# Design review: a helical minibinder against PA1533

The target is the nucleoid-associated protein PA1533, and the binder is a 92-residue minibinder.

Target sequence: MMKGGMAGLMKQAQQMQEKMQKMQEELANAEVTGQSGAGLVSVVMTGRHDVKRVSLDDSLMQEDKEILEDLIAAAVNDAVRKIEQNNQEKMSGFTSGMQLPPGFKMPF

Starting design: SLKDLLFYAFMLFLIYFQVVYQLGQDEEADEEDAEELLPFLKKTYEKDRKHLEKDAKGTGLSEEDSKKVEKAAKFYYRILVSGVKIIKKRLS

Modelled complex:
Amino acid sequence: MMKGGMAGLMKQAQQMQEKMQKMQEELANAEVTGQSGAGLVSVVMTGRHDVKRVSLDDSLMQEDKEILEDLIAAAVNDAVRKIEQNNQEKMSGFTSGMQLPPGFKMPF
Amino acid sequence: SLKDLLFYAFMLFLIYFQVVYQLGQDEEADEEDAEELLPFLKKTYEKDRKHLEKDAKGTGLSEEDSKKVEKAAKFYYRILVSGVKIIKKRLS
């Protein structure tokens, strides 16, 4: 590889690093909505796991406290699963564009 | 979180590992190509280490967990440098 070729590869690596940083910010700020009870409870959560809003359907105000507590927990867990899935999909797409050795396996 | 920062350190490693791997596969590469990559790896490691350190402090990681991130980044850097030096010796 001539010097111009190495410079191109190094520039490409820098561009990939910048793209990864931008993707990290986008994932951290992205909002998901976790739900439970067929949508009676919803939780809006960011990729940083900041809860933005908890919404309860008015019909739940007549239910036992334990039912509300269980549904809120389920909605939070649903939001966390959606965040993890989104992160995994974005990272998988990013790594699939890399030129890695044959047989290389990701530890995750 | 610690998991997120270790993941990002590993992703940075993969980005630069790709360059080192391509150097090792290039039949037209010479010793000067390998020499050029070493200061690049050092510059990017120093920049990335500072970013990881800032992120660790900003997320409130413990001193112990921050050291784990630092050790991982340094370990990856040493692997990349060792790989380049091995390739450079082959080309000399």

Helix 1 of the starting design supplies most of the interface. Its M11 and I15 lie against target M20 and F94, while its F7, F10, L14 and F17 meet the hydrophobic stretch from target M91 to F108. The following loop and helix 2 cover the target's methionine-rich N-terminus.

All structures and binding outcomes here are predicted, not measured. Each round mutates the running best, and only mutations from a round that improves on it carry forward.

## The target's C-terminal loop and N-terminus

Round 1. If the binder undergoes Q18L, the complex is predicted to form about as readily as with the starting design. Binder Q18 hydrogen-bonds to the backbone of target Q99. Leucine gives that up but keeps target M98 and adds L100 and P101, so nonpolar contact may offset the lost bond.

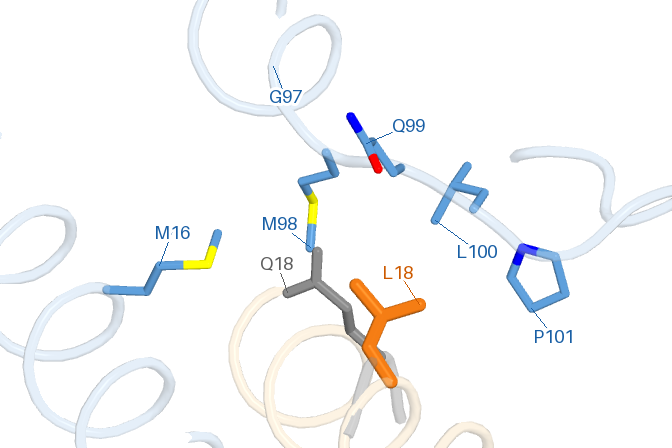
Q18L beside target M98, Q99, L100 and P101, with the old side chain gray, the new one orange and target residues blue. These views use one predicted model apiece and draw its polar contacts as dashes; the text counts only contacts that most of the models share.

Round 2. With K3N and E36L, binding is expected to stay level with the running best. Binder position 3 has no lasting target contact either way, and L36 only grazes target M10, where the glutamate rests. The added hydrophobicity seems to find little to bury against.

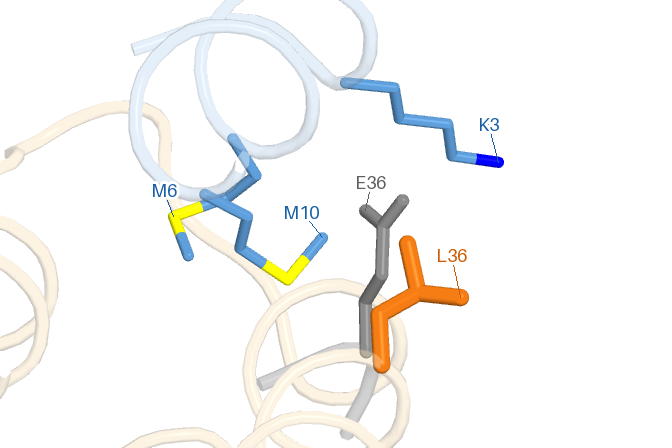
E36L near target K3, M6 and M10.

Round 3. With E28I and D33V in place, the modelled binder underperforms the running best. I28 reaches target M2 and V33 stays on target M6, but the binder shifts, separating its L14 from target F104 and its Y21 from target P101. Valine's poor helix propensity may contribute, though neither mutation is tested alone.

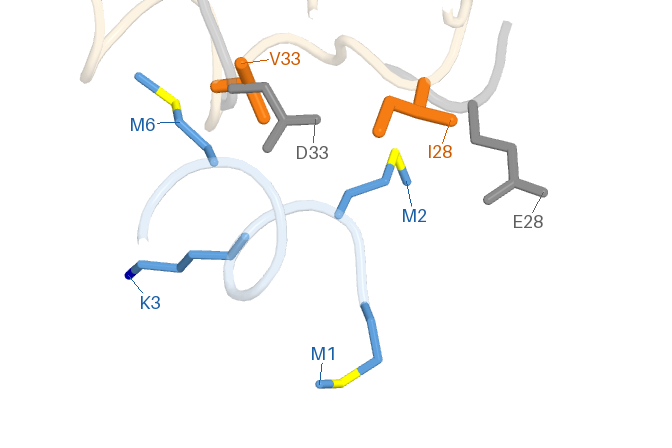
D33V and E28I near target M1, M2, K3 and M6.

## Along the target's first helix

Round 4. Prediction places I15L with F40Y far below the running best. Originally, binder I15 nestles among target A13, M16, Q17, M20 and F94, and binder F40 lies on target M10 and Q14. The variant cannot be placed reliably, so no new contacts explain the drop or single out either mutation.

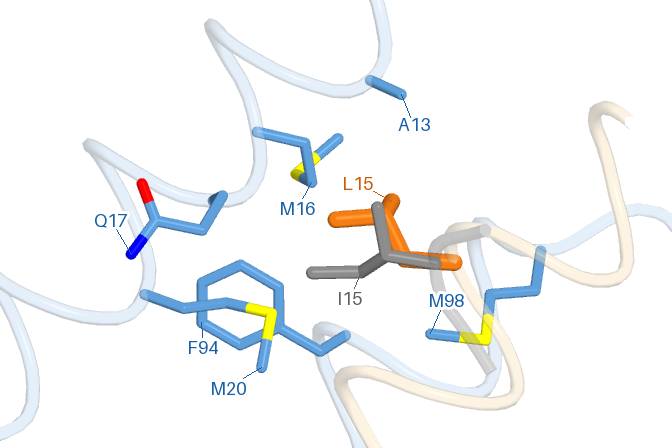
I15L with target A13, M16, M20 and F94.

Round 5. If the binder takes D26R and D33M, the complex is expected to form as readily as before. R26 trades a hydrogen bond to the backbone of target M1 for contact with target L9, while M33 keeps target M6 and adds target K3. These changes plausibly cancel.

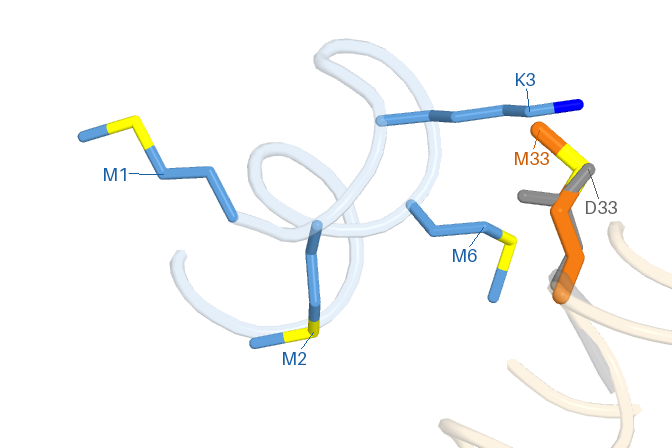
D33M beside target K3 and M6.

Round 6. Once D33Y and E36F are introduced, predicted binding falls sharply relative to the running best. The original acidic side chains rest on target M6 and M10, whereas the variant has no dependable bound arrangement. Neighbouring aromatic rings may crowd this surface, but that is only an inference.

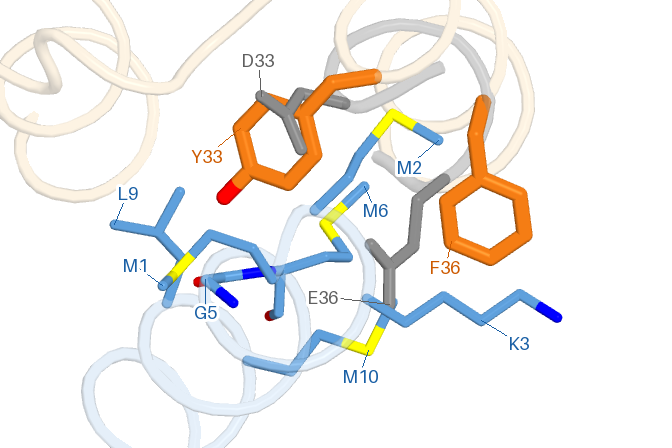
D33Y and E36F near target M6, L9 and M10.

Round 7. With K3F and Y8L in place, the binder is predicted to match the running best. F3 finds no stable partner, and L8 retains the tyrosine's contact with target M20 while losing target Q24. An aromatic ring seems dispensable at binder position 8.

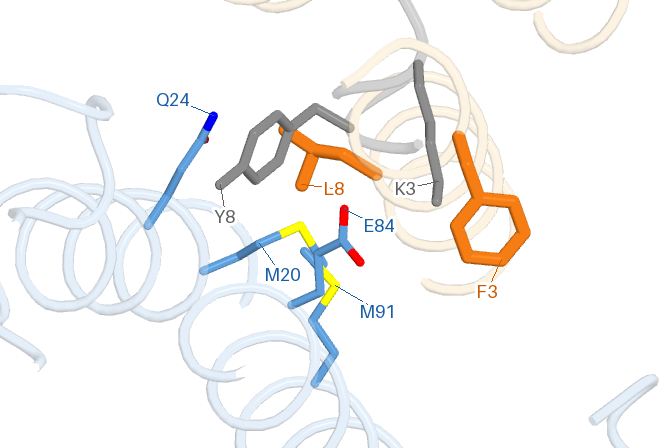
Y8L and K3F with target M20, Q24, E84 and M91.

Round 8. Modelling places I15W below the running best. Tryptophan gives up target Q17 and M20, reaches target Q12 and S96 through M98, and hydrogen-bonds to the backbone of target F94. Meanwhile, binder M11 loses target F94, and binder Q18 and Q22 lose contacts with target Q99. The large ring seems to fit at its neighbours' expense.

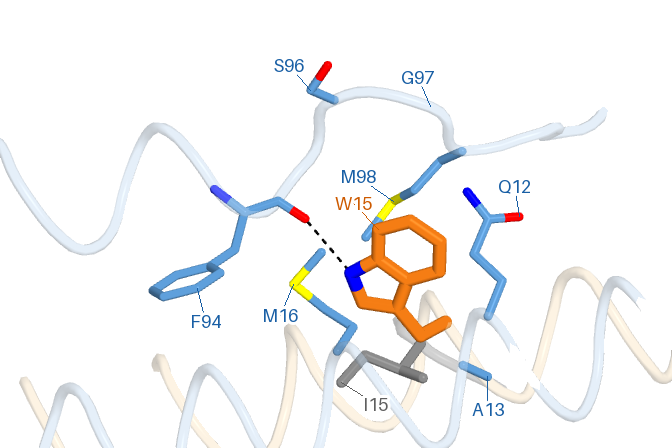
I15W among target Q12, A13, M16, F94 and M98.

## The target's two helices and adjoining loops

Round 9. If the binder undergoes M11I and T59Y, the complex is predicted to form more readily, and this variant becomes the running best. I11 keeps target M20 and F94 but drops T95 and F108. Y59 lies against target R48, where threonine has no steady contact, and binder D48 and H51 gain hydrogen bonds to target Q17 and Q21. An aromatic face suits arginine's flat guanidinium group, though the gain belongs to the pair.

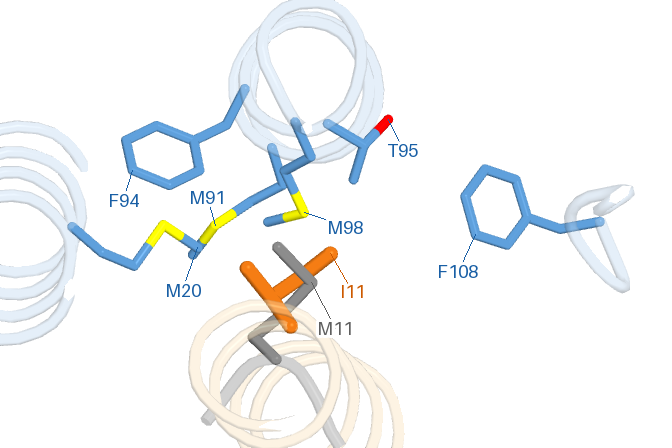
M11I among target M20, F94, T95 and F108.

Round 10. With F7Q and D55E added, binding is expected to increase, and both carry forward. Q7 keeps target F108 but releases M91, which binder I11 now touches. Unlike the shorter aspartate, E55 reaches target Q24 and forms a salt bridge with target R48. That pairing may outweigh repulsion from nearby target E25, although its effect is not isolated.

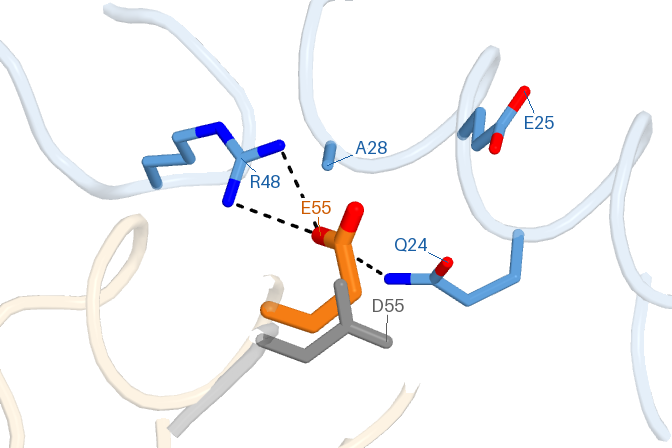
D55E with target Q24, E25 and R48.

Round 11. With Q18N and F40L in place, the binder is predicted to underperform the running best. N18 keeps the hydrogen bond to the backbone of target Q99 but no longer lies against target M98 and Q99, and binder L14 also loses M98. L40 still meets target M10. Looser packing along the loop is a possible cause, but either mutation could be responsible.

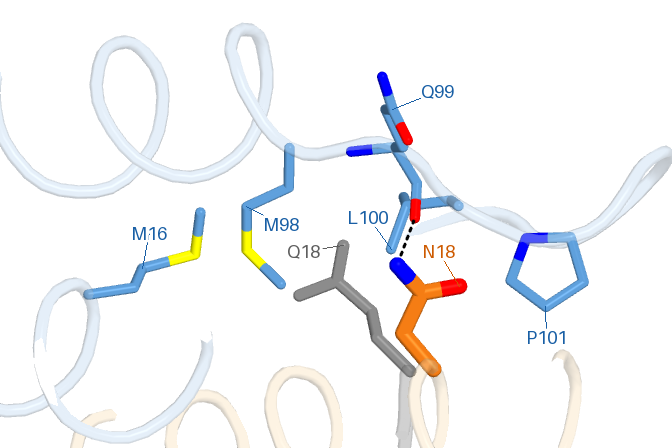
Q18N beside target M98, Q99 and L100.

Round 12. Prediction places D4F above the running best, and it carries forward. The aspartate hydrogen-bonds to target N87, whereas phenylalanine settles among target Q24, L27, N87 and M91. This lone mutation earns the credit, probably by filling a partly nonpolar recess between the target's helices.

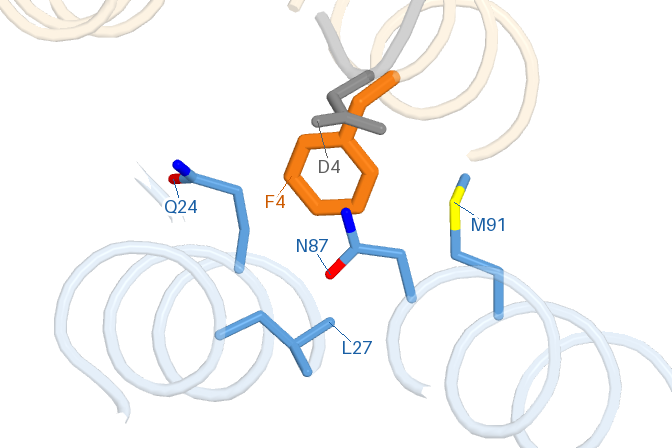
D4F among target Q24, L27, N87 and M91.

## The target's C-terminal tip and the R48 edge

Round 13. If the binder undergoes K3P and F10P, the complex is expected to form less readily. Binder K3 now has a salt bridge to target E84, which proline removes. P10 retains target P107 but loses M106 and F108. Proline also lacks the backbone NH that a helix needs, so it may destabilize binder helix 1.

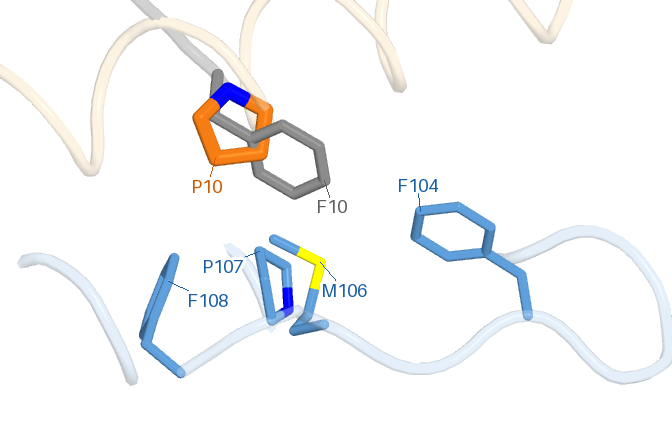
F10P beside target M106, P107 and F108.

Round 14. With K3Y alone, predicted binding stays level with the running best. Tyrosine exchanges the salt bridge to target E84 for contact with target F108. The bridge thus looks replaceable, suggesting that its loss is not enough to explain the previous round.

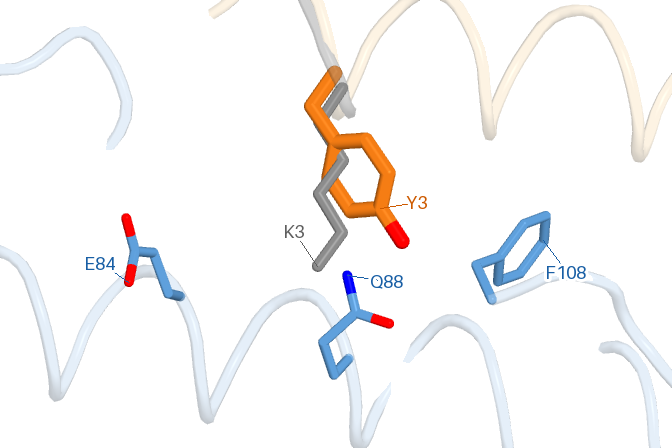
K3Y near target E84, Q88 and F108.

Round 15. With G58Q in place, the modelled binder matches the running best. Glycine hardly reaches target R48, while glutamine lies against it and adds a hydrogen bond. An exposed bond may gain little over water, and some contact with target Q99 and M1 is lost elsewhere.

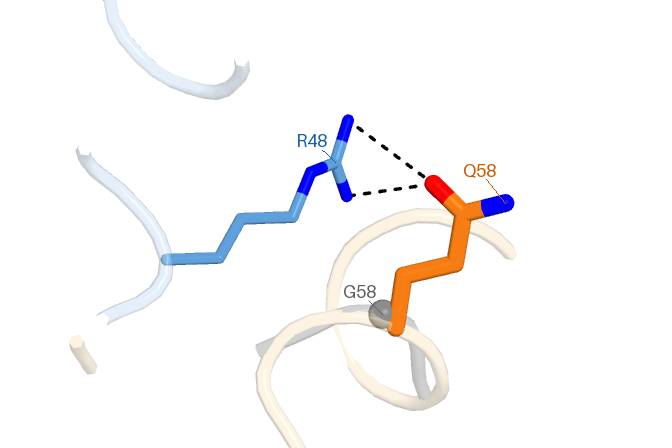
G58Q beside target R48.

Round 16. Modelling places I11V with E28A level with the running best. Valine keeps all of isoleucine's partners, target M20, M91, F94, T95 and F108, so a smaller branched side chain seems sufficient. A28 largely withdraws from target M1 without evident cost.

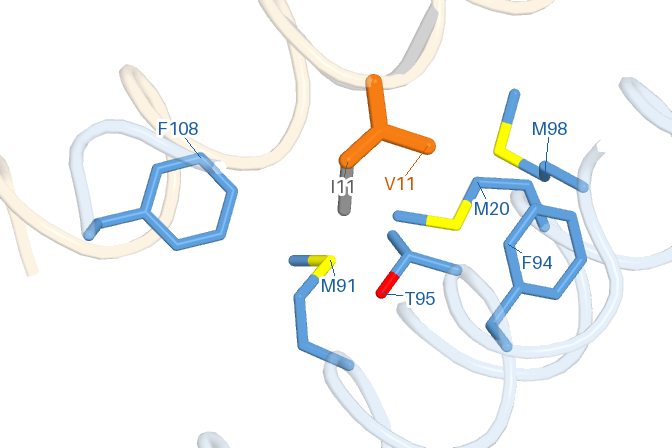
I11V among target M20, M91, F94, T95 and F108.

Round 17. If the binder takes F40W and Y59W, the complex is predicted to form less readily. W40 keeps target M10 and A13, while W59 stays on target R48 but leaves A28 for G47 and H49. Binder D48 loses its hydrogen bond to target Q17, hinting that the bulkier rings unsettle helix 2.

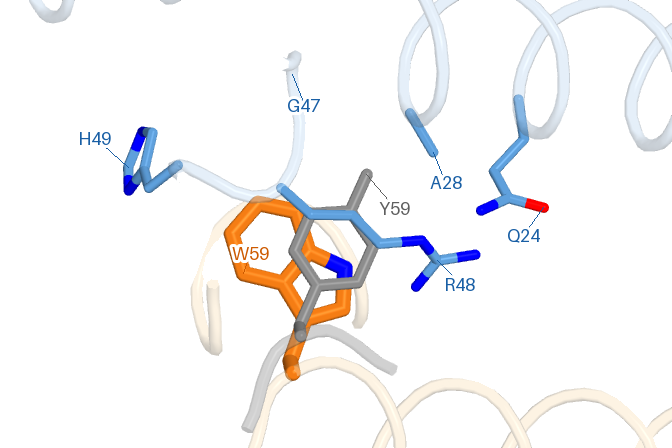
Y59W near target A28, G47, R48 and H49.

## The whole interface

The best design overall comes from round 12. It carries D4F, F7Q, M11I, D55E and T59Y, and is predicted to bind far better than the start, with a confidently modelled interface.

Final design: SLKFLLQYAFILFLIYFQVVYQLGQDEEADEEDAEELLPFLKKTYEKDRKHLEKEAKGYGLSEEDSKKVEKAAKFYYRILVSGVKIIKKRLS

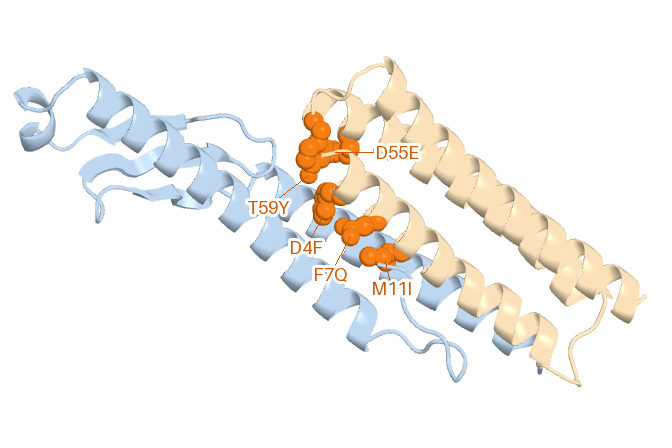
The final complex, with the target pale blue, the binder pale orange and side chains that differ from the start as orange spheres.

The predictions favor a largely hydrophobic face on binder helix 1. The clearest preference is phenylalanine at position 4, against target L27 and M91. Isoleucine or valine suits position 11, and isoleucine is worth keeping at 15, both meeting target F94. Binder F10 and L14 hold the target's C-terminal loop, and position 18 accepts glutamine or leucine.

On helix 2, the predictions favor glutamate at 55 and tyrosine at 59 around target R48, though each arrives with another mutation. Binder F40, on target M10 and A13, is best retained, since every pair that replaces it fares worse.

Binder positions 3 and 58 show little to gain. The predictions argue against tryptophan at 15, prolines in helix 1, paired aromatics at 33 and 36, and E28I combined with D33V.